# Fitting a nanobody to a Vibrio DUF4325 protein

A methionine on a helix near the end of the target, a DUF4325 domain-containing protein from Vibrio, meets the framework, CDR2 and CDR3 of a nanobody all at once.

Target: MDLKMKTIDLKVLYGSMVFGRYRTDSEKSGEALREDHLVPLLNEDDDAITVKLNTSGLSSGFLEEAFGGLVRVHGFTKDELTERLSLLSEDRSDVIEDIWEYITEAQNYKAEKMLSM

Starting nanobody: EVQLVESGGGLVQPGGSLTLSCAASGFTFSYYSMAWYRQAPGKKRELVAGVYSRGSTIYMDSVKGRFTISRDNAKNSVYLQMNSLRAEDTAVYYCAALTFDPYETVYWGQGTLVTVSS

Predicted complex (target, then binder):
Amino acid sequence: MDLKMKTIDLKVLYGSMVFGRYRTDSEKSGEALREDHLVPLLNEDDDAITVKLNTSGLSSGFLEEAFGGLVRVHGFTKDELTERLSLLSEDRSDVIEDIWEYITEAQNYKAEKMLSM
Amino acid sequence: EVQLVESGGGLVQPGGSLTLSCAASGFTFSYYSMAWYRQAPGKKRELVAGVYSRGSTIYMDSVKGRFTISRDNAKNSVYLQMNSLRAEDTAVYYCAALTFDPYETVYWGQGTLVTVSS
């Protein structure tokens, strides 16, 4: 039996704090999380990908770049992410809600940009 | 040098069909969203259909069910199959390539004319 475990534990990966939107801000930035970890795992045929939101520094810029950027930069859809991406937090359900709002807003932005050109 | 080269336009009767093609070069095609826009004389340019980099599509309501956009990343090409053509579809059709990163890059083709007339 082939057991697959696709978990990104932010505390294991980056320690107690993340920060910054872009790689030029930090190696622990939203862009770095997206490009180095989220996209490679999402491009594989897997059951689900779980992200443990167990660090501090989860700013709007970090979260929007990491997760909204999946939609903006890599073209993932909200429906696809809803099926494949799970977010875990012990005490910060507001962060989970913010992430899904950023994903939704990124998708709306892309449609609005195409329509307005 | 970035290039988007449209082809396939022409004169067609109402109810007819055409396939538009757009060949792209000079950028990493699979990273970009692709779209067809059209502009009729005296009107604003409008989106016809788009295909995002991962393959999901968007259509304006007036073409849904009649037009199909598709992309072939191996050939760096995007296509617009146009069926059940109407006089109101007469326009110059433009291929566009775009990103949604902060640079918001957009490239445009030169356009290809579609005339739907008896």

That residue is Met114. Nearby, the target offers Met117, Tyr109, Lys110 and Lys113, while a second patch runs from Arg72 to Glu80. All structures and binding effects here come from computation, not measurement. Every substitution is in the binder, and each variant builds on the best design so far.

## Aspartate in place of Ser33, serine in place of Arg54

Ser33 in CDR1 grazes target Met114. Arg54 in CDR2 hydrogen-bonds to target Asn43, lies against His74, Gly75 and Phe76, and forms a salt bridge with Glu80, close to the like-charged Arg84. Can two short polar residues serve?

Predicted affinity is far lower, and no reliable binding pose emerges. Losing arginine's contacts is a plausible cause, though aspartate may contribute.

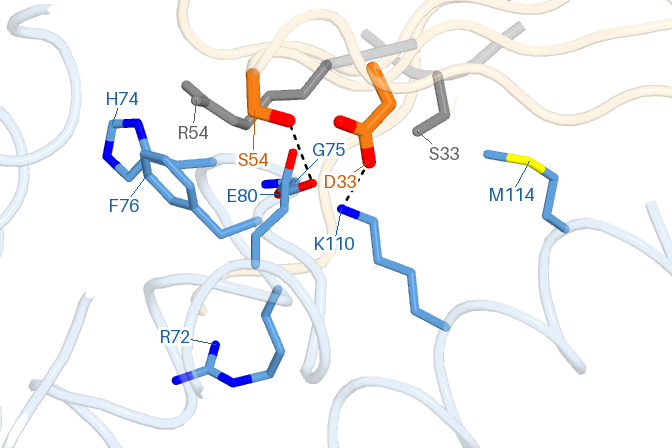
Serine in place of Arg54 and aspartate in place of Ser33 (old gray, new orange), with target Glu80 and Met114 (blue). These views use one predicted model apiece and draw its polar contacts as dashes; the text follows the consensus of the predictions, so the two can differ.

## Methionine in place of Tyr52, tryptophan in place of Phe100

Tyr52 in CDR2 rests on target Lys110 and Met114. Phe100 in CDR3 touches both, plus Arg72, Tyr109 and Lys113. What happens when one ring goes and the other grows?

The modelled interaction gets much weaker, with no dependable pose. Tryptophan may be too bulky, but its effect is not isolated.

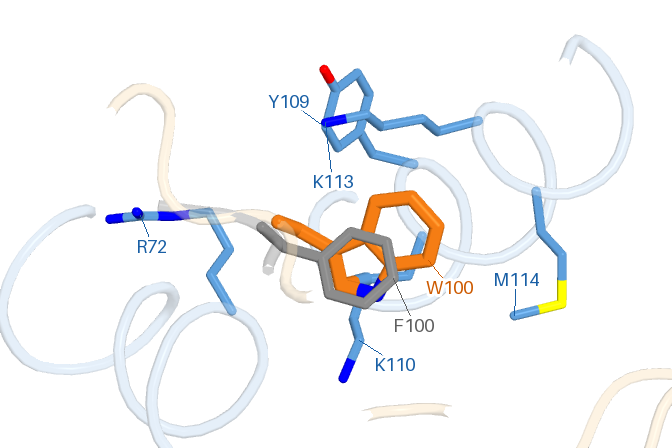
Tryptophan in place of Phe100, with target Arg72, Tyr109 and Lys113.

## Asparagine in place of Ser33, alanine in place of Ser53, glycine in place of Arg54

Ser33 skims target Met114, Ser53 in CDR2 skims His74 and Gly75, and Arg54 reaches Glu80. Does a leaner CDR2 suit the target?

Predicted affinity falls steeply, and the nanobody's placement becomes uncertain. Glycine forfeits the salt bridge and may also loosen the loop.

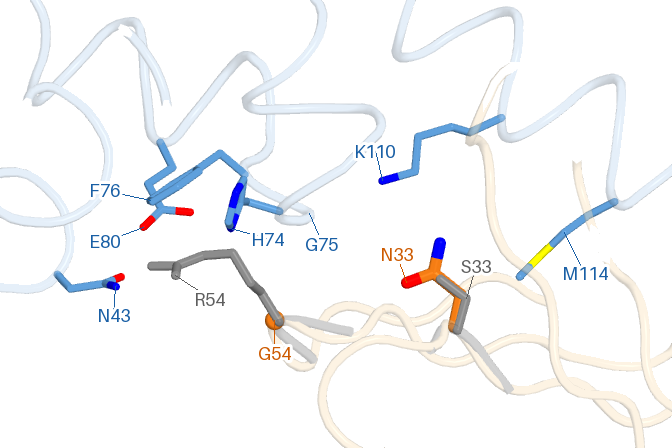
Glycine in place of Arg54 and asparagine in place of Ser33, overlaid on the earlier pose beside target Glu80 and Met114.

## Methionine in place of Tyr52, threonine in place of Arg54, phenylalanine in place of Glu104

Tyr52 covers target Met114, Arg54 pairs with Glu80, and Glu104 in CDR3 hydrogen-bonds to Tyr109. Can uncharged replacements do their work?

The modelled interaction is far weaker, leaving no trustworthy pose. Removing polar contacts from both target patches probably costs too much.

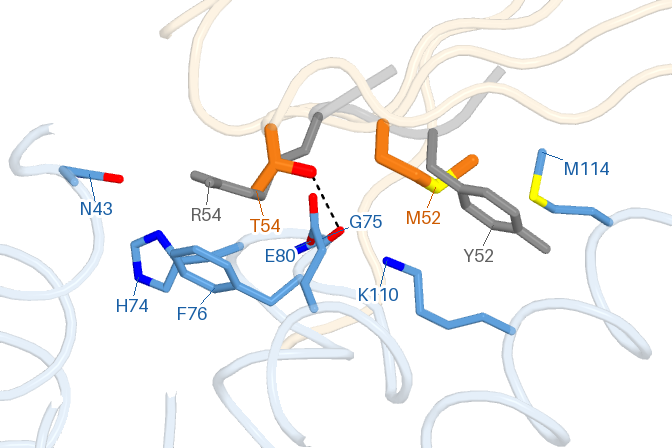
Threonine in place of Arg54 and methionine in place of Tyr52, with target Glu80 and Met114.

## Glycine in place of Ser33, tryptophan in place of Phe100, arginine in place of Glu104

Ser33 borders target Met114, while Phe100 and Glu104 share target Tyr109. How do added flexibility, a larger ring and a reversed charge fare?

Much lower predicted affinity follows, without a convincing complex. Tryptophan may crowd the helix, and arginine may repel the target's lysines.

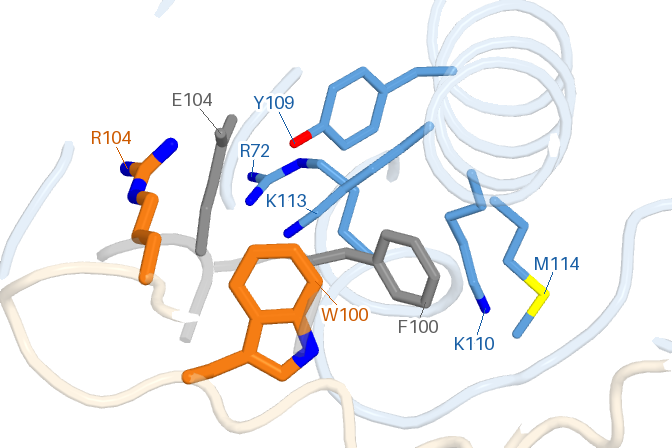
Tryptophan in place of Phe100 and arginine in place of Glu104, overlaid on the earlier pose beside target Tyr109 and Lys113.

## Leucine in place of Arg54, isoleucine in place of Asp101

Arg54 lies along target Phe76, and Asp101 in CDR3 brushes Arg72 and Val73. Would these surfaces prefer hydrophobic partners?

The modelled interaction weakens greatly, and no clear pose remains. Leucine cannot pair with target Glu80, which may explain part of the loss.

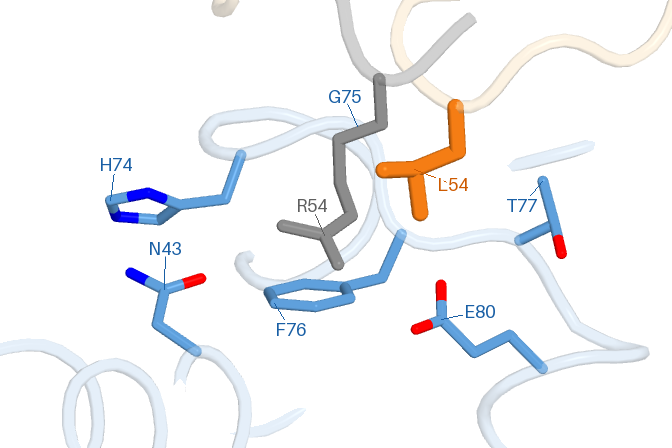
Leucine in place of Arg54, with target Phe76 and Glu80.

## Phenylalanine in place of Tyr52, arginine in place of Ser56

In CDR2, Tyr52 contacts target Lys110 and Met114, and Ser56 just reaches Thr77. What comes of trimming one and lengthening the other?

Predicted affinity is about the same, so the starting design stays. Phe52 keeps both contacts, suggesting that the hydroxyl is dispensable. Arg56 settles against target Thr77, but CDR3 loses some packing on target Tyr109 and Lys113, perhaps cancelling any gain.

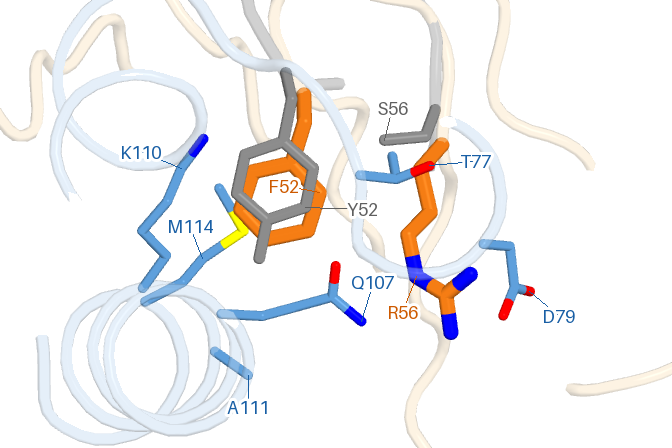
Phenylalanine in place of Tyr52 and arginine in place of Ser56, with target Thr77, Lys110 and Met114.

## Valine in place of Tyr31, proline in place of Ser33, glycine in place of Asp101

Tyr31 in CDR1 leans on target Val73, while Ser33 and Asp101 touch the target only lightly. How much do such peripheral positions matter?

Predicted affinity drops sharply, with no credible pose. Proline restricts a backbone and glycine frees it, so altered loop shapes may be responsible.

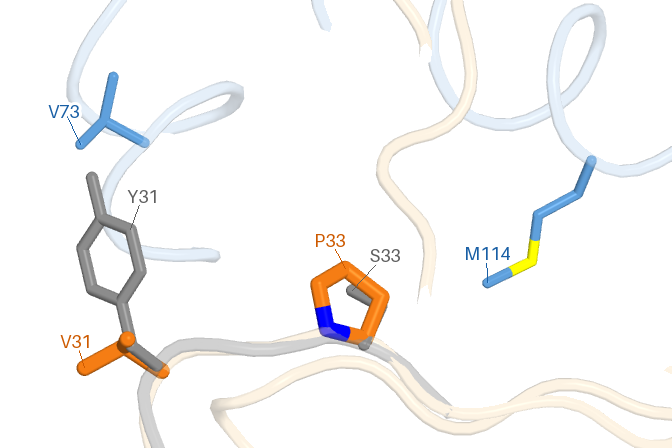
Valine in place of Tyr31 and proline in place of Ser33, overlaid on the earlier pose beside target Val73 and Met114.

## Phenylalanine in place of Tyr32, threonine in place of Ser53

Tyr32 in CDR1 has no lasting target contact, and Ser53 grazes target His74 and Gly75. Will two conservative substitutions register?

The modelled interaction gets stronger, and both are carried forward. The contacts are unchanged and do not explain the gain.

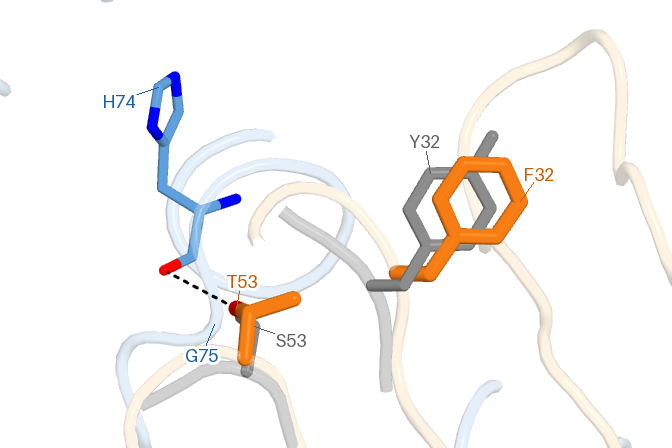
Threonine in place of Ser53 and phenylalanine in place of Tyr32, with target His74 and Gly75.

## Glutamine in place of Tyr52, arginine in place of Pro102

Tyr52 sits against target Lys110 and Met114, and Pro102 in CDR3 against Tyr22. What if both rings become flexible polar chains?

Predicted affinity is far higher, making this the best design so far. Gln52 hydrogen-bonds to target Lys110, Arg102 keeps the Tyr22 contact, and binder Phe100 gains a backbone hydrogen bond to target Arg72. Removing proline may let CDR3 settle better, though either substitution could be responsible.

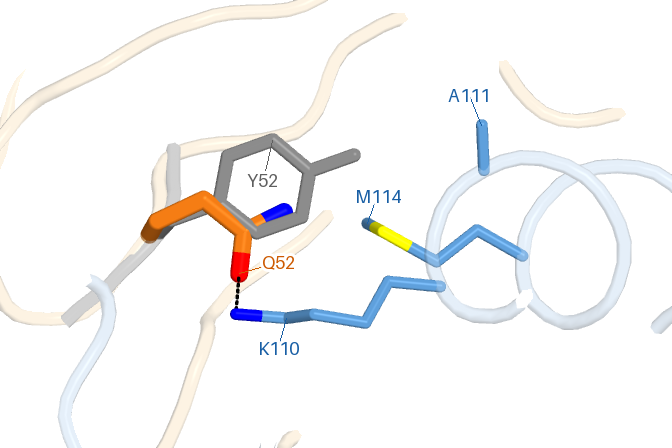
Glutamine in place of Tyr52, with target Lys110, Ala111 and Met114.

## Tyrosine in place of Phe100, serine in place of Asp101, glutamate in place of Val106

Within CDR3, Phe100 nestles between target Arg72 and Met114, Asp101 skims Val73, and Val106 meets Met117. Is there room for new polar groups?

The modelled interaction becomes much weaker. Tyr100 loses target Met114, while Ser101 and Glu106 keep their predecessors' partners. A hydroxyl and a charge may be poorly suited to these methionine surfaces.

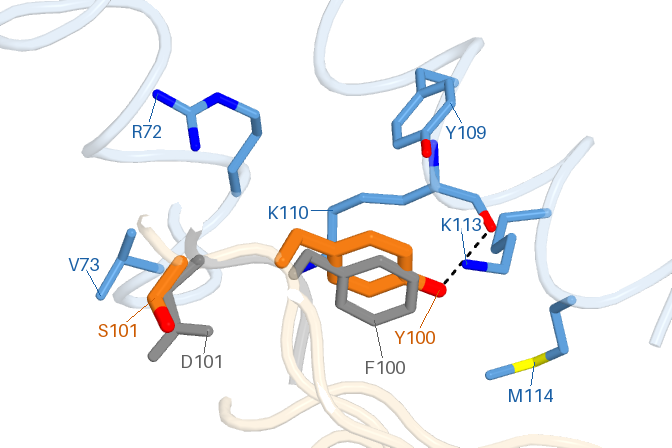
Tyrosine in place of Phe100 and serine in place of Asp101, with target Arg72, Val73 and Met114.

## Alanine in place of Ser33, threonine in place of Val106

Ser33 now grazes target Lys110, and Val106 adjoins Met117. What does removing one hydroxyl and adding another do?

Predicted affinity holds roughly level, and the variant is set aside. Ala33 makes no steady contact, while Thr106 still meets target Met117, probably because it shares valine's branched shape.

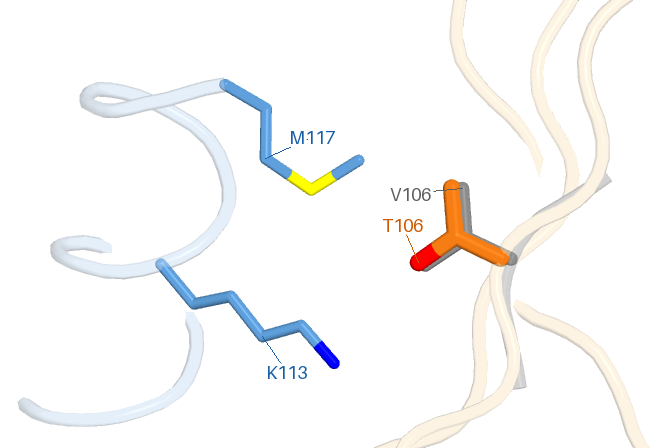
Threonine in place of Val106, with target Lys113 and Met117.

## Tyrosine in place of Gln52, asparagine in place of Thr99

Gln52 hydrogen-bonds to target Lys110, and Thr99 in CDR3 lightly touches Lys113. How does the original ring fare alongside a new amide?

The modelled interaction gets weaker. Tyr52 trades the hydrogen bond for packing on target Lys110 and Met114, and Asn99 has no steady partner. Either change could account for the decline.

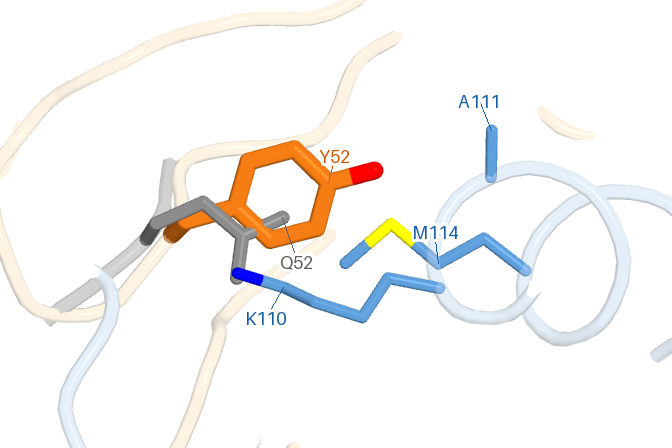
Tyrosine in place of Gln52, with target Lys110 and Met114.

## Serine in place of Tyr31, tyrosine in place of Gln52, threonine in place of Val106

Tyr31 no longer has a steady contact, Gln52 bonds to target Lys110, and Val106 touches Met117. Does different company matter to tyrosine?

Predicted affinity is higher, and all three substitutions are kept. Tyr52 again covers target Lys110 and Met114, Thr106 retains Met117, and Ser31 stays unengaged. Binder Ile58 and Leu98 gain packing on target Ala111 and Met114, respectively, suggesting a closer fit. The preceding loss therefore may owe more to Asn99 than to tyrosine.

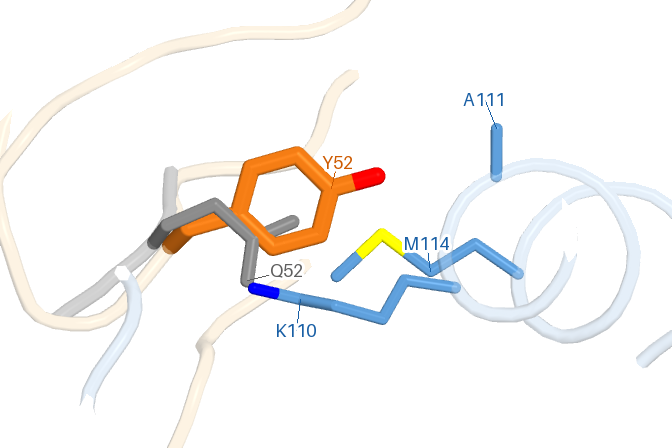
Tyrosine in place of Gln52, with target Lys110, Ala111 and Met114.

## Aspartate in place of Tyr52, glycine in place of Arg54, glutamate in place of Thr99

Tyr52 lies on target Lys110, Arg54 pairs with Glu80, and Thr99's backbone hydrogen-bonds to Lys113. Can acidic side chains exploit those lysines?

Predicted affinity plunges, and the pose is unresolved. Any new attraction seems insufficient to replace the ring and the salt bridge.

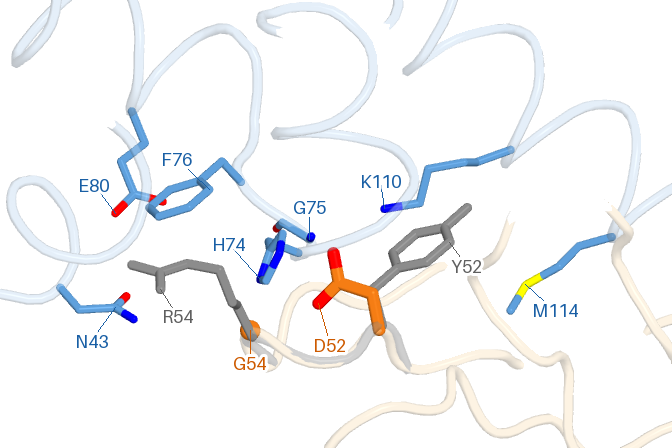
Glycine in place of Arg54 and aspartate in place of Tyr52, overlaid on the earlier pose beside target Glu80 and Lys110.

## Methionine in place of Ile58, phenylalanine in place of Leu98, isoleucine in place of Arg102

Ile58 in CDR2 touches target Ala111, while CDR3's Leu98 and Arg102 touch target Met114 and Tyr22, respectively. What does more hydrophobic surface bring?

A far weaker modelled interaction results. Yet Met58 adds target Met114, Phe98 adds Met117, and Ile102 keeps Tyr22, so the contacts offer no explanation. Possibly arginine's charge suits the tyrosine ring, or phenylalanine strains the fit.

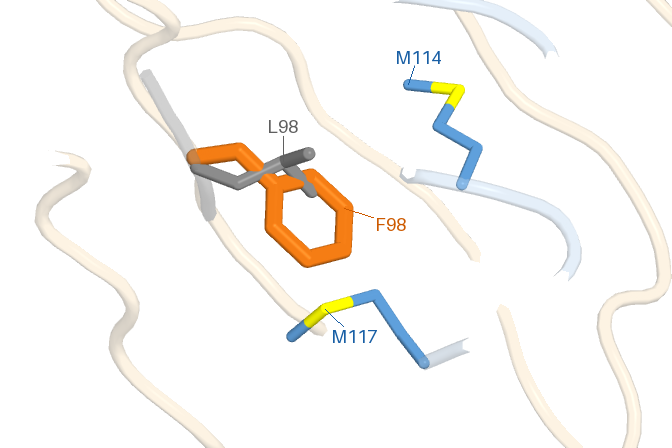
Phenylalanine in place of Leu98, with target Met114 and Met117.

## Leucine in place of Met34, glutamine in place of Arg54

Met34 in CDR1 brushes target Met114, and Arg54 spans Gly75 and Phe76 to reach Glu80. Can a long neutral side chain stand in for arginine?

Predicted affinity is lower, so neither substitution is kept. Leu34 remains marginal, and Gln54 touches target Gly75 and Thr77. The lost salt bridge and Phe76 contact are likely causes.

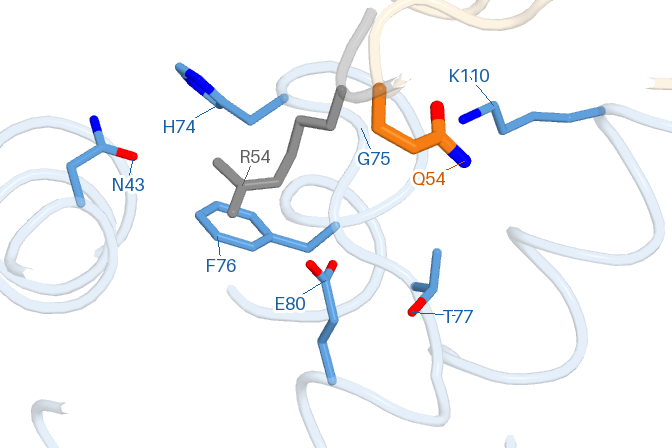
Glutamine in place of Arg54, with target Gly75, Thr77 and Glu80.

## What this target asks of a binder

The best design overall has serine in place of Tyr31, phenylalanine in place of Tyr32, threonine in place of Ser53, arginine in place of Pro102 and threonine in place of Val106. Its interface is confidently modelled, and its predicted affinity is far higher than at the start.

Final nanobody: EVQLVESGGGLVQPGGSLTLSCAASGFTFSSFSMAWYRQAPGKKRELVAGVYTRGSTIYMDSVKGRFTISRDNAKNSVYLQMNSLRAEDTAVYYCAALTFDRYETTYWGQGTLVTVSS

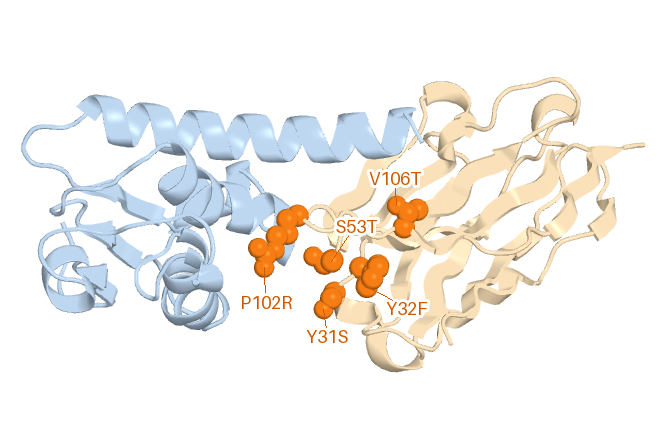
The final complex, with the target pale blue, the binder pale orange and the substituted side chains as orange spheres.

The predictions favor hydrophobic cover for target Met114 and Met117, supplied by binder Tyr37, Leu47, Leu98 and Trp108, with binder Tyr37 and Arg45 hydrogen-bonding to the target backbone. They favor phenylalanine at binder position 100, and Arg54 and Glu104 opposite target Glu80 and Lys113. Arg102, facing target Tyr22, accompanies a large predicted gain. Binder position 52 accepts tyrosine, phenylalanine or glutamine depending on context, and position 106 accepts valine or threonine.

Because the substitutions come in groups, the cautions are inferences. The predictions argue against replacing Arg54, enlarging Leu98 or Phe100, and putting acidic side chains beside the target's methionines.